Researcher: This site on an Acidithiobacillus haloacid dehalogenase mixes greasy side chains and exposed strand backbone with charged neighbours, so a binder has to cover the first while satisfying the rest.

The target is: MSRMRMAVDADQVLFDFDTAWRSTAEDLLERRLQQCGHSYHLMARYQLSMSEYHRCWAEFHRRKIWRDCPVFPKALATVRSWLDAGHEVFVVSAVDVEARKLRQQALDALGLQRVCLVGVGSKGSKYQTLKILKPDLFADDLWKHCGEAVDAGVPQVVRVSGGHDGGGDPVPGVKVVRGIEEIGL

The starting minibinder is: SEEREREERRRELKKTLLDIMREATKPSGGMNDEQLEELYEFFANKFGVRDLPLAKAIAIFLNWWGEQ

In silico complex, binder last:
Amino acid sequence: MSRMRMAVDADQVLFDFDTAWRSTAEDLLERRLQQCGHSYHLMARYQLSMSEYHRCWAEFHRRKIWRDCPVFPKALATVRSWLDAGHEVFVVSAVDVEARKLRQQALDALGLQRVCLVGVGSKGSKYQTLKILKPDLFADDLWKHCGEAVDAGVPQVVRVSGGHDGGGDPVPGVKVVRGIEEIGL
Amino acid sequence: SEEREREERRRELKKTLLDIMREATKPSGGMNDEQLEELYEFFANKFGVRDLPLAKAIAIFLNWWGEQ
């Protein structure tokens, strides 16, 4: 079997970011958050004030939750199977340097030291990284980044639904799956 | 032999990193082969990557380059 290079997003693809963020926010605000729709945007999803939104993010960073997010078990098993088959696996994430380092610690603690995390910055485009890396497959929960991968020439681009609307307009020709375990190679 | 295999891995790692660096430098006008060799030597010495797994060396470069 030919060796492939896989690149996947971290949040809502491998790590259950939404559960960790919500839990942190509910603890800080001392109330339950009601989900209003399926928006990717957390302030809209939970109808938070600007002040509450920024306080929740500050607490998320202060507690270093990037290291402690739960993983999706089937996604983890899929990554392990790709590595066992001899494929390369990169995580390409729009996170700052601190979050990147904390997430790599989380991967290492799971025995996934062979999975290398590349950060593009918290507001960064993945286009240039994907153009350089030339993965055979890219999976992401955001339509924006799926579009960047198509534009970068990645031959197989898949959106992972992630429990939200994808934050933008659907990209033509990109299949949607519930998790990376559903991707056919 | 193990020595031959190590040297082959180092040669393959350098070849791949030079290709990565060629692509990474294109938006800023590109680099010729001599410039790419100088970038590789600086990077490889700075991060000690010559005996690392290829994927790890690539990620170190991409993270470093993106932070410049």

How do they meet?

Modeller: All structures and binding changes here come from computation, not measurement. On the binder's first helix, I20, E23 and A24 gather around target I132. Its third helix lies across the target's strands, touching F90, C116 and V118, and reaches R100.

Researcher: What does I58V do in the third helix?

Modeller: It is predicted to bind worse. Both residues touch target F90, but valine is a carbon shorter and probably fills the space beside the ring less well. The starting design remains the baseline.

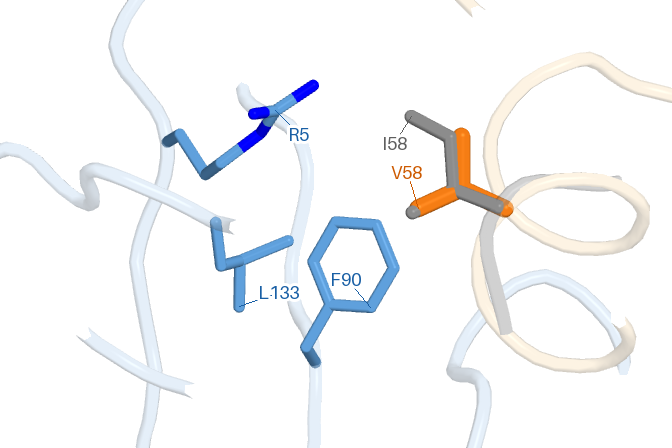
I58V near target R5, F90 and L133, with the old side chain gray, the new one orange and target residues blue. Throughout, dashed lines are the polar contacts of just the one model drawn; the discussion ignores those that don't recur across predictions.

Researcher: What about E23Q, P27V and E67M together?

Modeller: They are expected to hurt badly and are dropped. Q23 still touches target I132 and K134 but loses the salt bridge to K134. M67 gives up both target V97 and the salt bridge to R100, while loop position 27 only grazes target Q128 either way. The lost charge pairs are plausible causes, but this step cannot separate them.

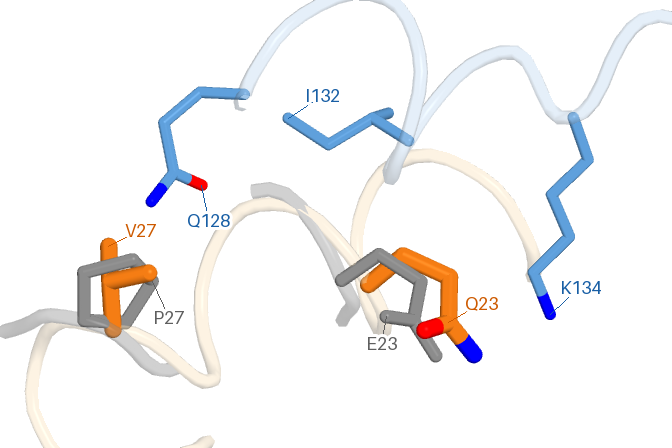
E23Q and P27V with target Q128, I132 and K134.

Researcher: And N63S, in the third helix?

Modeller: Predicted binding is about the same, so N63 stays. Asparagine hydrogen-bonds to the backbone of target L117 and G119, whereas serine keeps only the G119 bond. Binder A24 and K56 gain hydrogen bonds, which may offset that loss, along with the loss of E23's salt bridge and some packing.

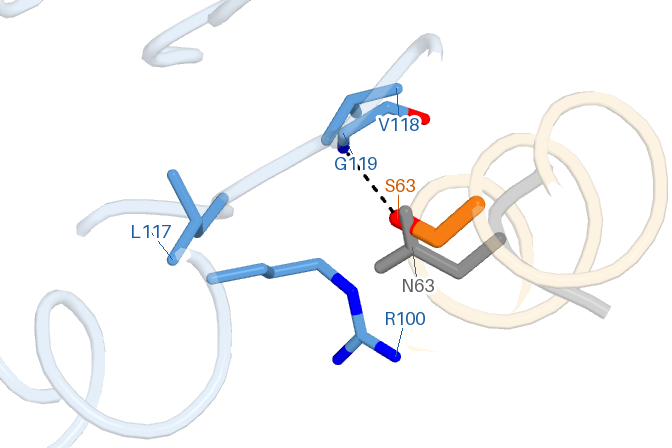
N63S with target R100, L117, V118 and G119.

Researcher: How does A59N fare on the same helix?

Modeller: The design is predicted to bind far worse, and alanine stays. A59 rests against target C116, but with asparagine there is no reliable placement of the binder to inspect. My inference is that a larger, polar group fits poorly so close to the strand.

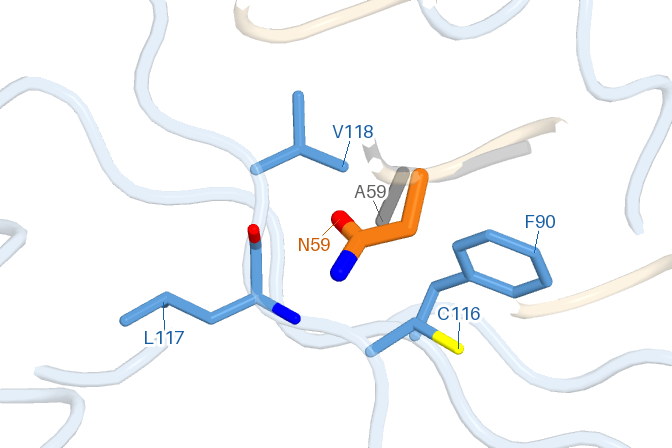
A59N with target F90, C116, L117 and V118.

Researcher: Suppose A24V, A59Q and L62V come together.

Modeller: That set is expected to hurt a great deal and is discarded. V24 still meets target I132, and Q59 adds a backbone hydrogen bond to target L117. However, V62 keeps target V118 while losing I132, and binder E23 loses both I132 and its salt bridge. Packing around I132 seems disrupted, though no single substitution can be blamed.

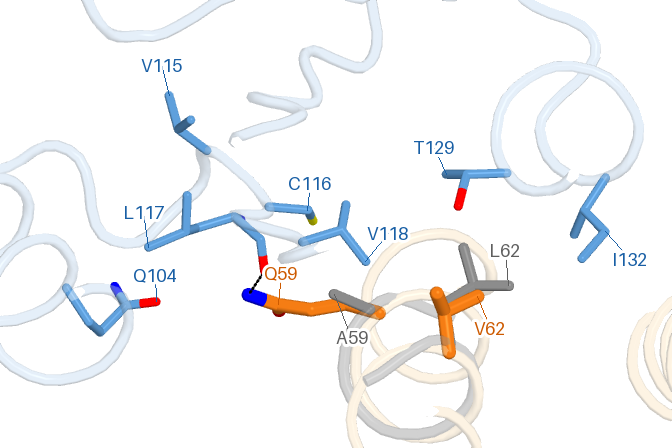
A59Q and L62V with target C116, L117, V118 and I132.

Researcher: What happens with I20E in the first helix?

Modeller: It is predicted to bind much worse, so the baseline holds. Glutamate still touches target I132, but it puts a charge against a hydrocarbon surface, where shedding water is probably costly. Binder E23 also loses its salt bridge.

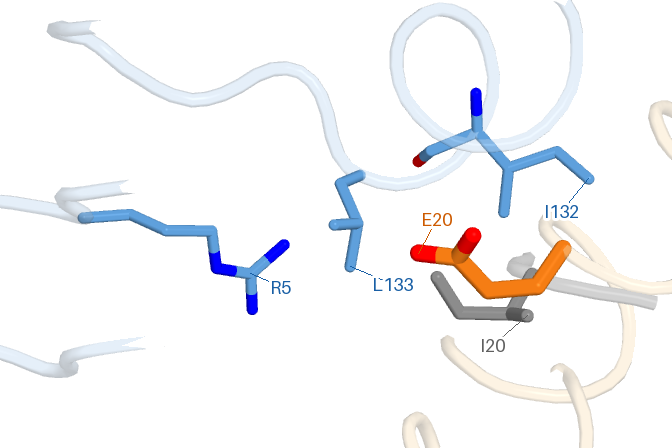
I20E with target R5, I132 and L133.

Researcher: And A55G, in the third helix?

Modeller: Little change is predicted, and it is not adopted. Alanine packs against target F90, while glycine only brushes E88, F90 and C116. Either the methyl group contributes little, or new hydrogen bonds from binder K56 to the target backbone compensate.

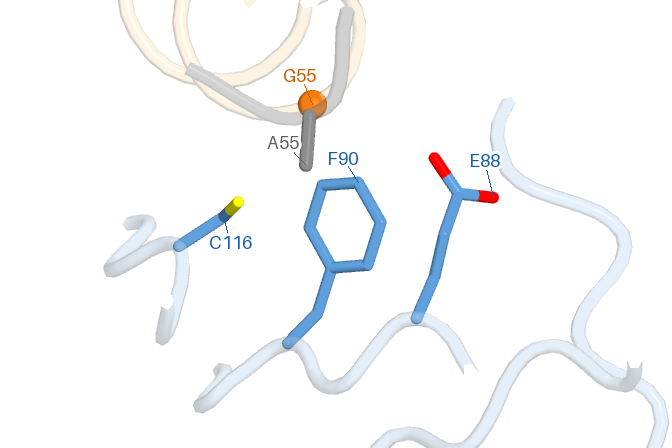
A55G with target E88, F90 and C116.

Researcher: What does L62F do on that helix?

Modeller: Expect it to hurt severely. Phenylalanine keeps leucine's contacts with target V118 and I132 and adds T129 and L133, but binder E23 loses its salt bridge. The rigid ring may be too bulky to seat without shifting its neighbours, so touching more residues need not mean a better fit. Leucine stays.

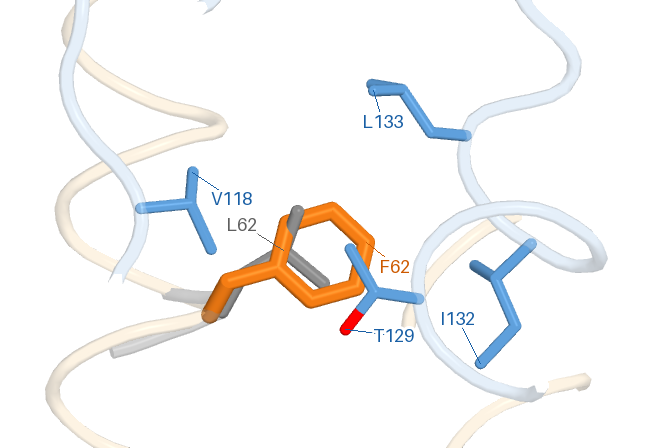
L62F with target V118, T129, I132 and L133.

Researcher: How about I20L?

Modeller: This one is predicted to bind better and becomes the baseline. Leucine touches target I132 just as isoleucine does, but elsewhere binder E23 gains target K131, L62 gains L133, and N63 gains V118. Moving the side chain's branch away from the backbone may let both helices settle more closely.

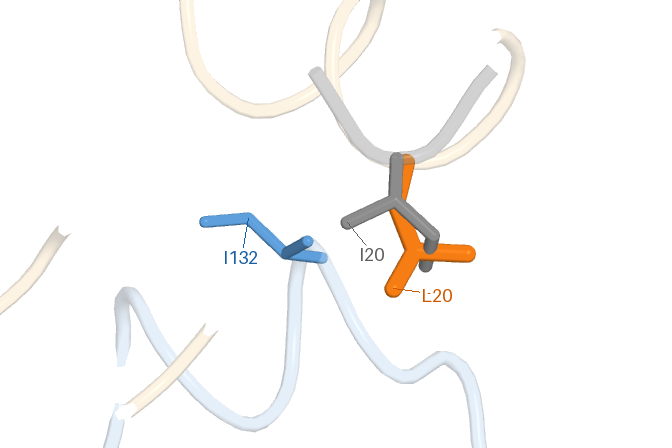
I20L with target I132.

Researcher: And L54I, in the third helix?

Modeller: It is expected to make no real difference, so L54 remains. Either isomer only skims target E88, which probably leaves the branching little to affect.

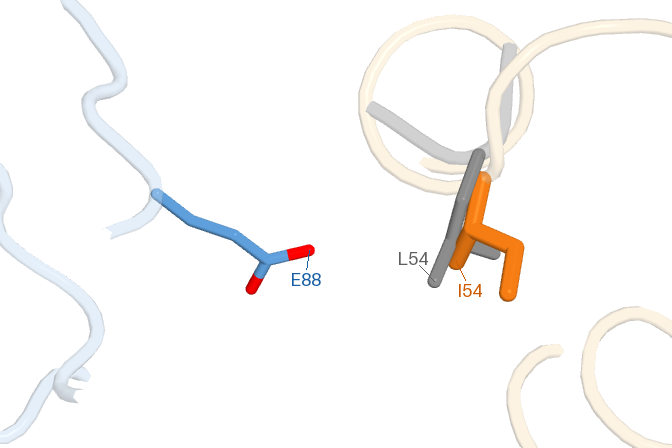
L54I with target E88.

Researcher: What about S28T, E38A and A55S as one step?

Modeller: Together they are expected to help, and all three join the baseline. Loop position 28 and position 38 in the second helix have no lasting target contact before or after, and S55 touches target F90 as alanine does. Serine could offer its hydroxyl to nearby target E88, but these contacts do not explain the gain or show which substitution supplies it.

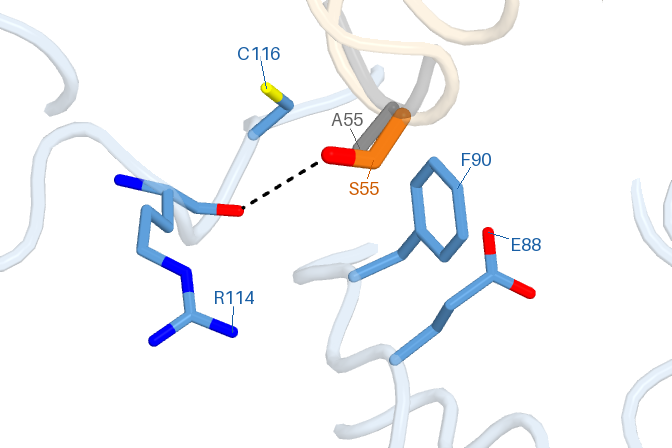
A55S with target E88, F90, R114 and C116.

Researcher: What does E23Q do by itself?

Modeller: The design is predicted to bind far worse, so glutamate stays. Glutamine touches target I132 and K134 but loses K131 and the salt bridge, and a hydrogen bond from binder S55 to target E88 does not make up for it. Since the two side chains are so similar in shape, negative charge beside these lysines is probably what matters.

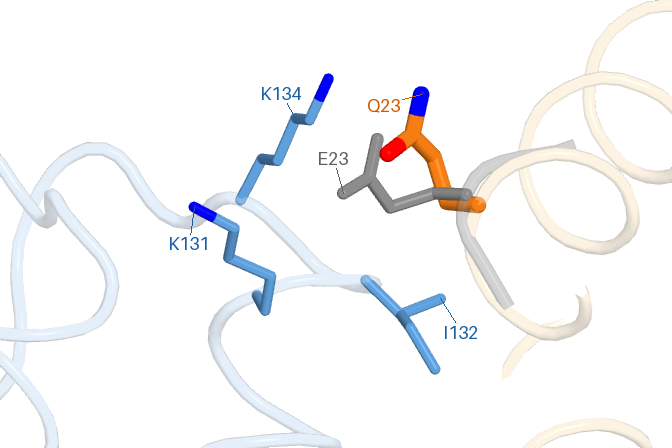
E23Q with target K131, I132 and K134.

Researcher: And L20M?

Modeller: It is expected to help and is carried forward. Leucine touches target I132, while methionine reaches L133 as well. Its longer, flexible chain seems to follow this greasy surface further without bringing in a charge.

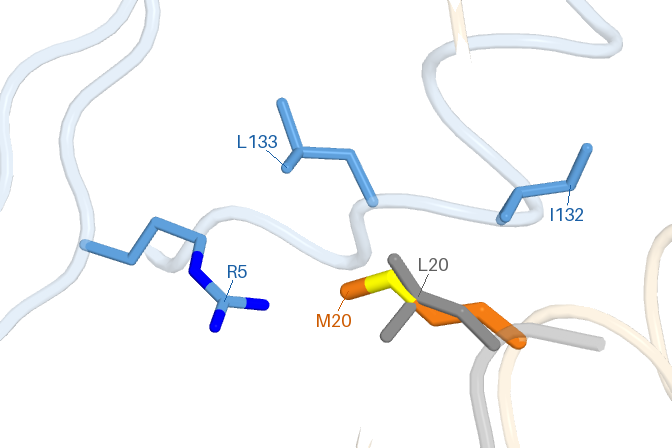
L20M with target R5, I132 and L133.

Researcher: How do N32S, K46H and E67D fare together?

Modeller: Predicted binding hardly moves, and the baseline is unchanged. Positions 32, in a loop, and 46, in the second helix, make no sustained target contact. The shorter D67 loses target V97 but keeps the salt bridge to R100, which also gains a hydrogen bond from binder N63. Either acid may serve here, although the substitutions could mask one another.

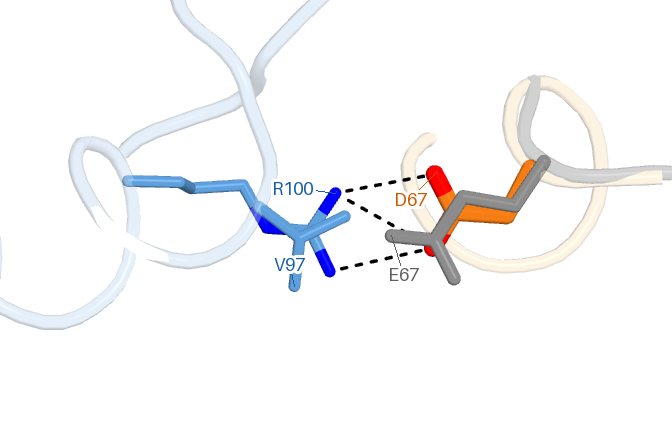
E67D with target V97 and R100.

Researcher: What about A24L in the first helix?

Modeller: That is predicted to bind worse, so alanine stays. Leucine adds target Q128 to the existing I132 contact, yet binder M20 loses target L133, E23 loses K131, and L62 loses I132. The extra bulk probably props the binder away from the target's helix.

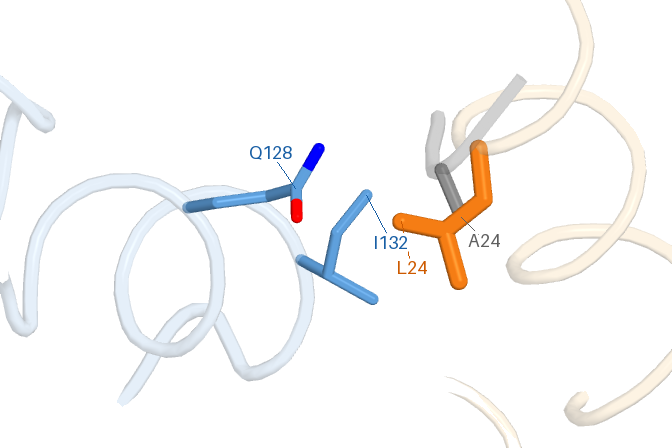
A24L with target Q128 and I132.

Researcher: And P27V alone?

Modeller: It is expected neither to help nor to hurt, and is not kept. Both residues only graze target Q128 from the loop. That suggests it matters little in the earlier combination with E23Q and E67M, although the baseline differs.

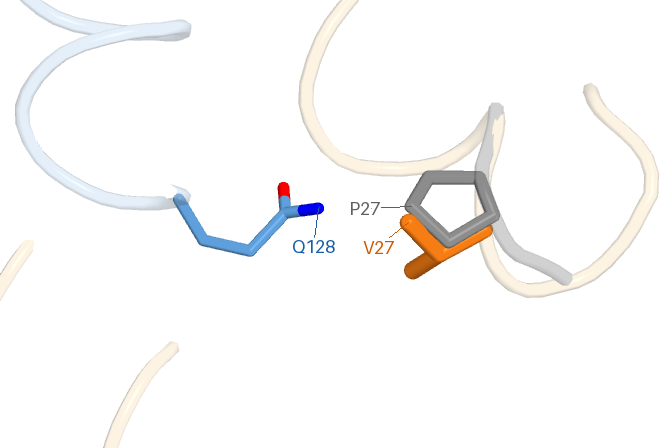
P27V with target Q128.

Researcher: Which design comes out best overall?

Modeller: The one carrying I20M, S28T, E38A and A55S. It is predicted to bind far better than the start, with a confidently modelled interface in which S55 hydrogen-bonds to target E88.

Its sequence is: SEEREREERRRELKKTLLDMMREATKPTGGMNDEQLEALYEFFANKFGVRDLPLSKAIAIFLNWWGEQ

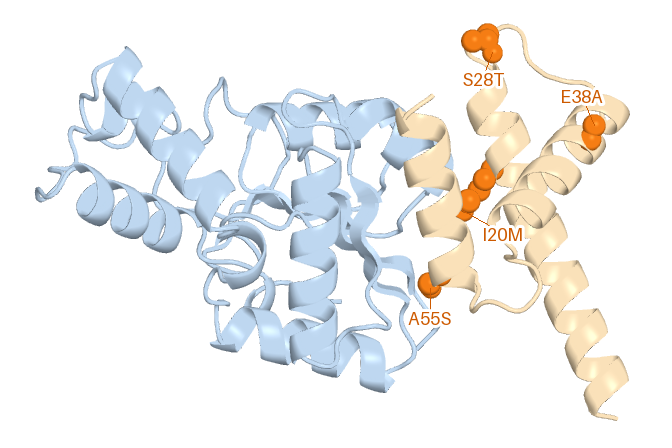
The whole final complex, with the target pale blue, the binder pale orange and the side chains that differ from the start as orange spheres.

Researcher: So what does this target want from a binder?

Modeller: The predictions favor a closely fitted hydrophobic centre. On the binder, that means methionine at 20 against target I132 and L133, leucine at 62 against those residues and V118, and isoleucine at 58 against F90. Small alanines suit 24 and 59, where the helices seem to need a close approach.

Around that centre, they favor glutamate at 23 beside target K134 and, less certainly, an acid at 67 facing R100. Asparagine or serine at 63 can hydrogen-bond to the strand backbone, and 55 accepts several small residues. They argue against negative charge at 20, glutamine at 23, a shorter side chain at 58, more bulk at 24 or 59, and phenylalanine at 62, even when the larger residue touches more of the target.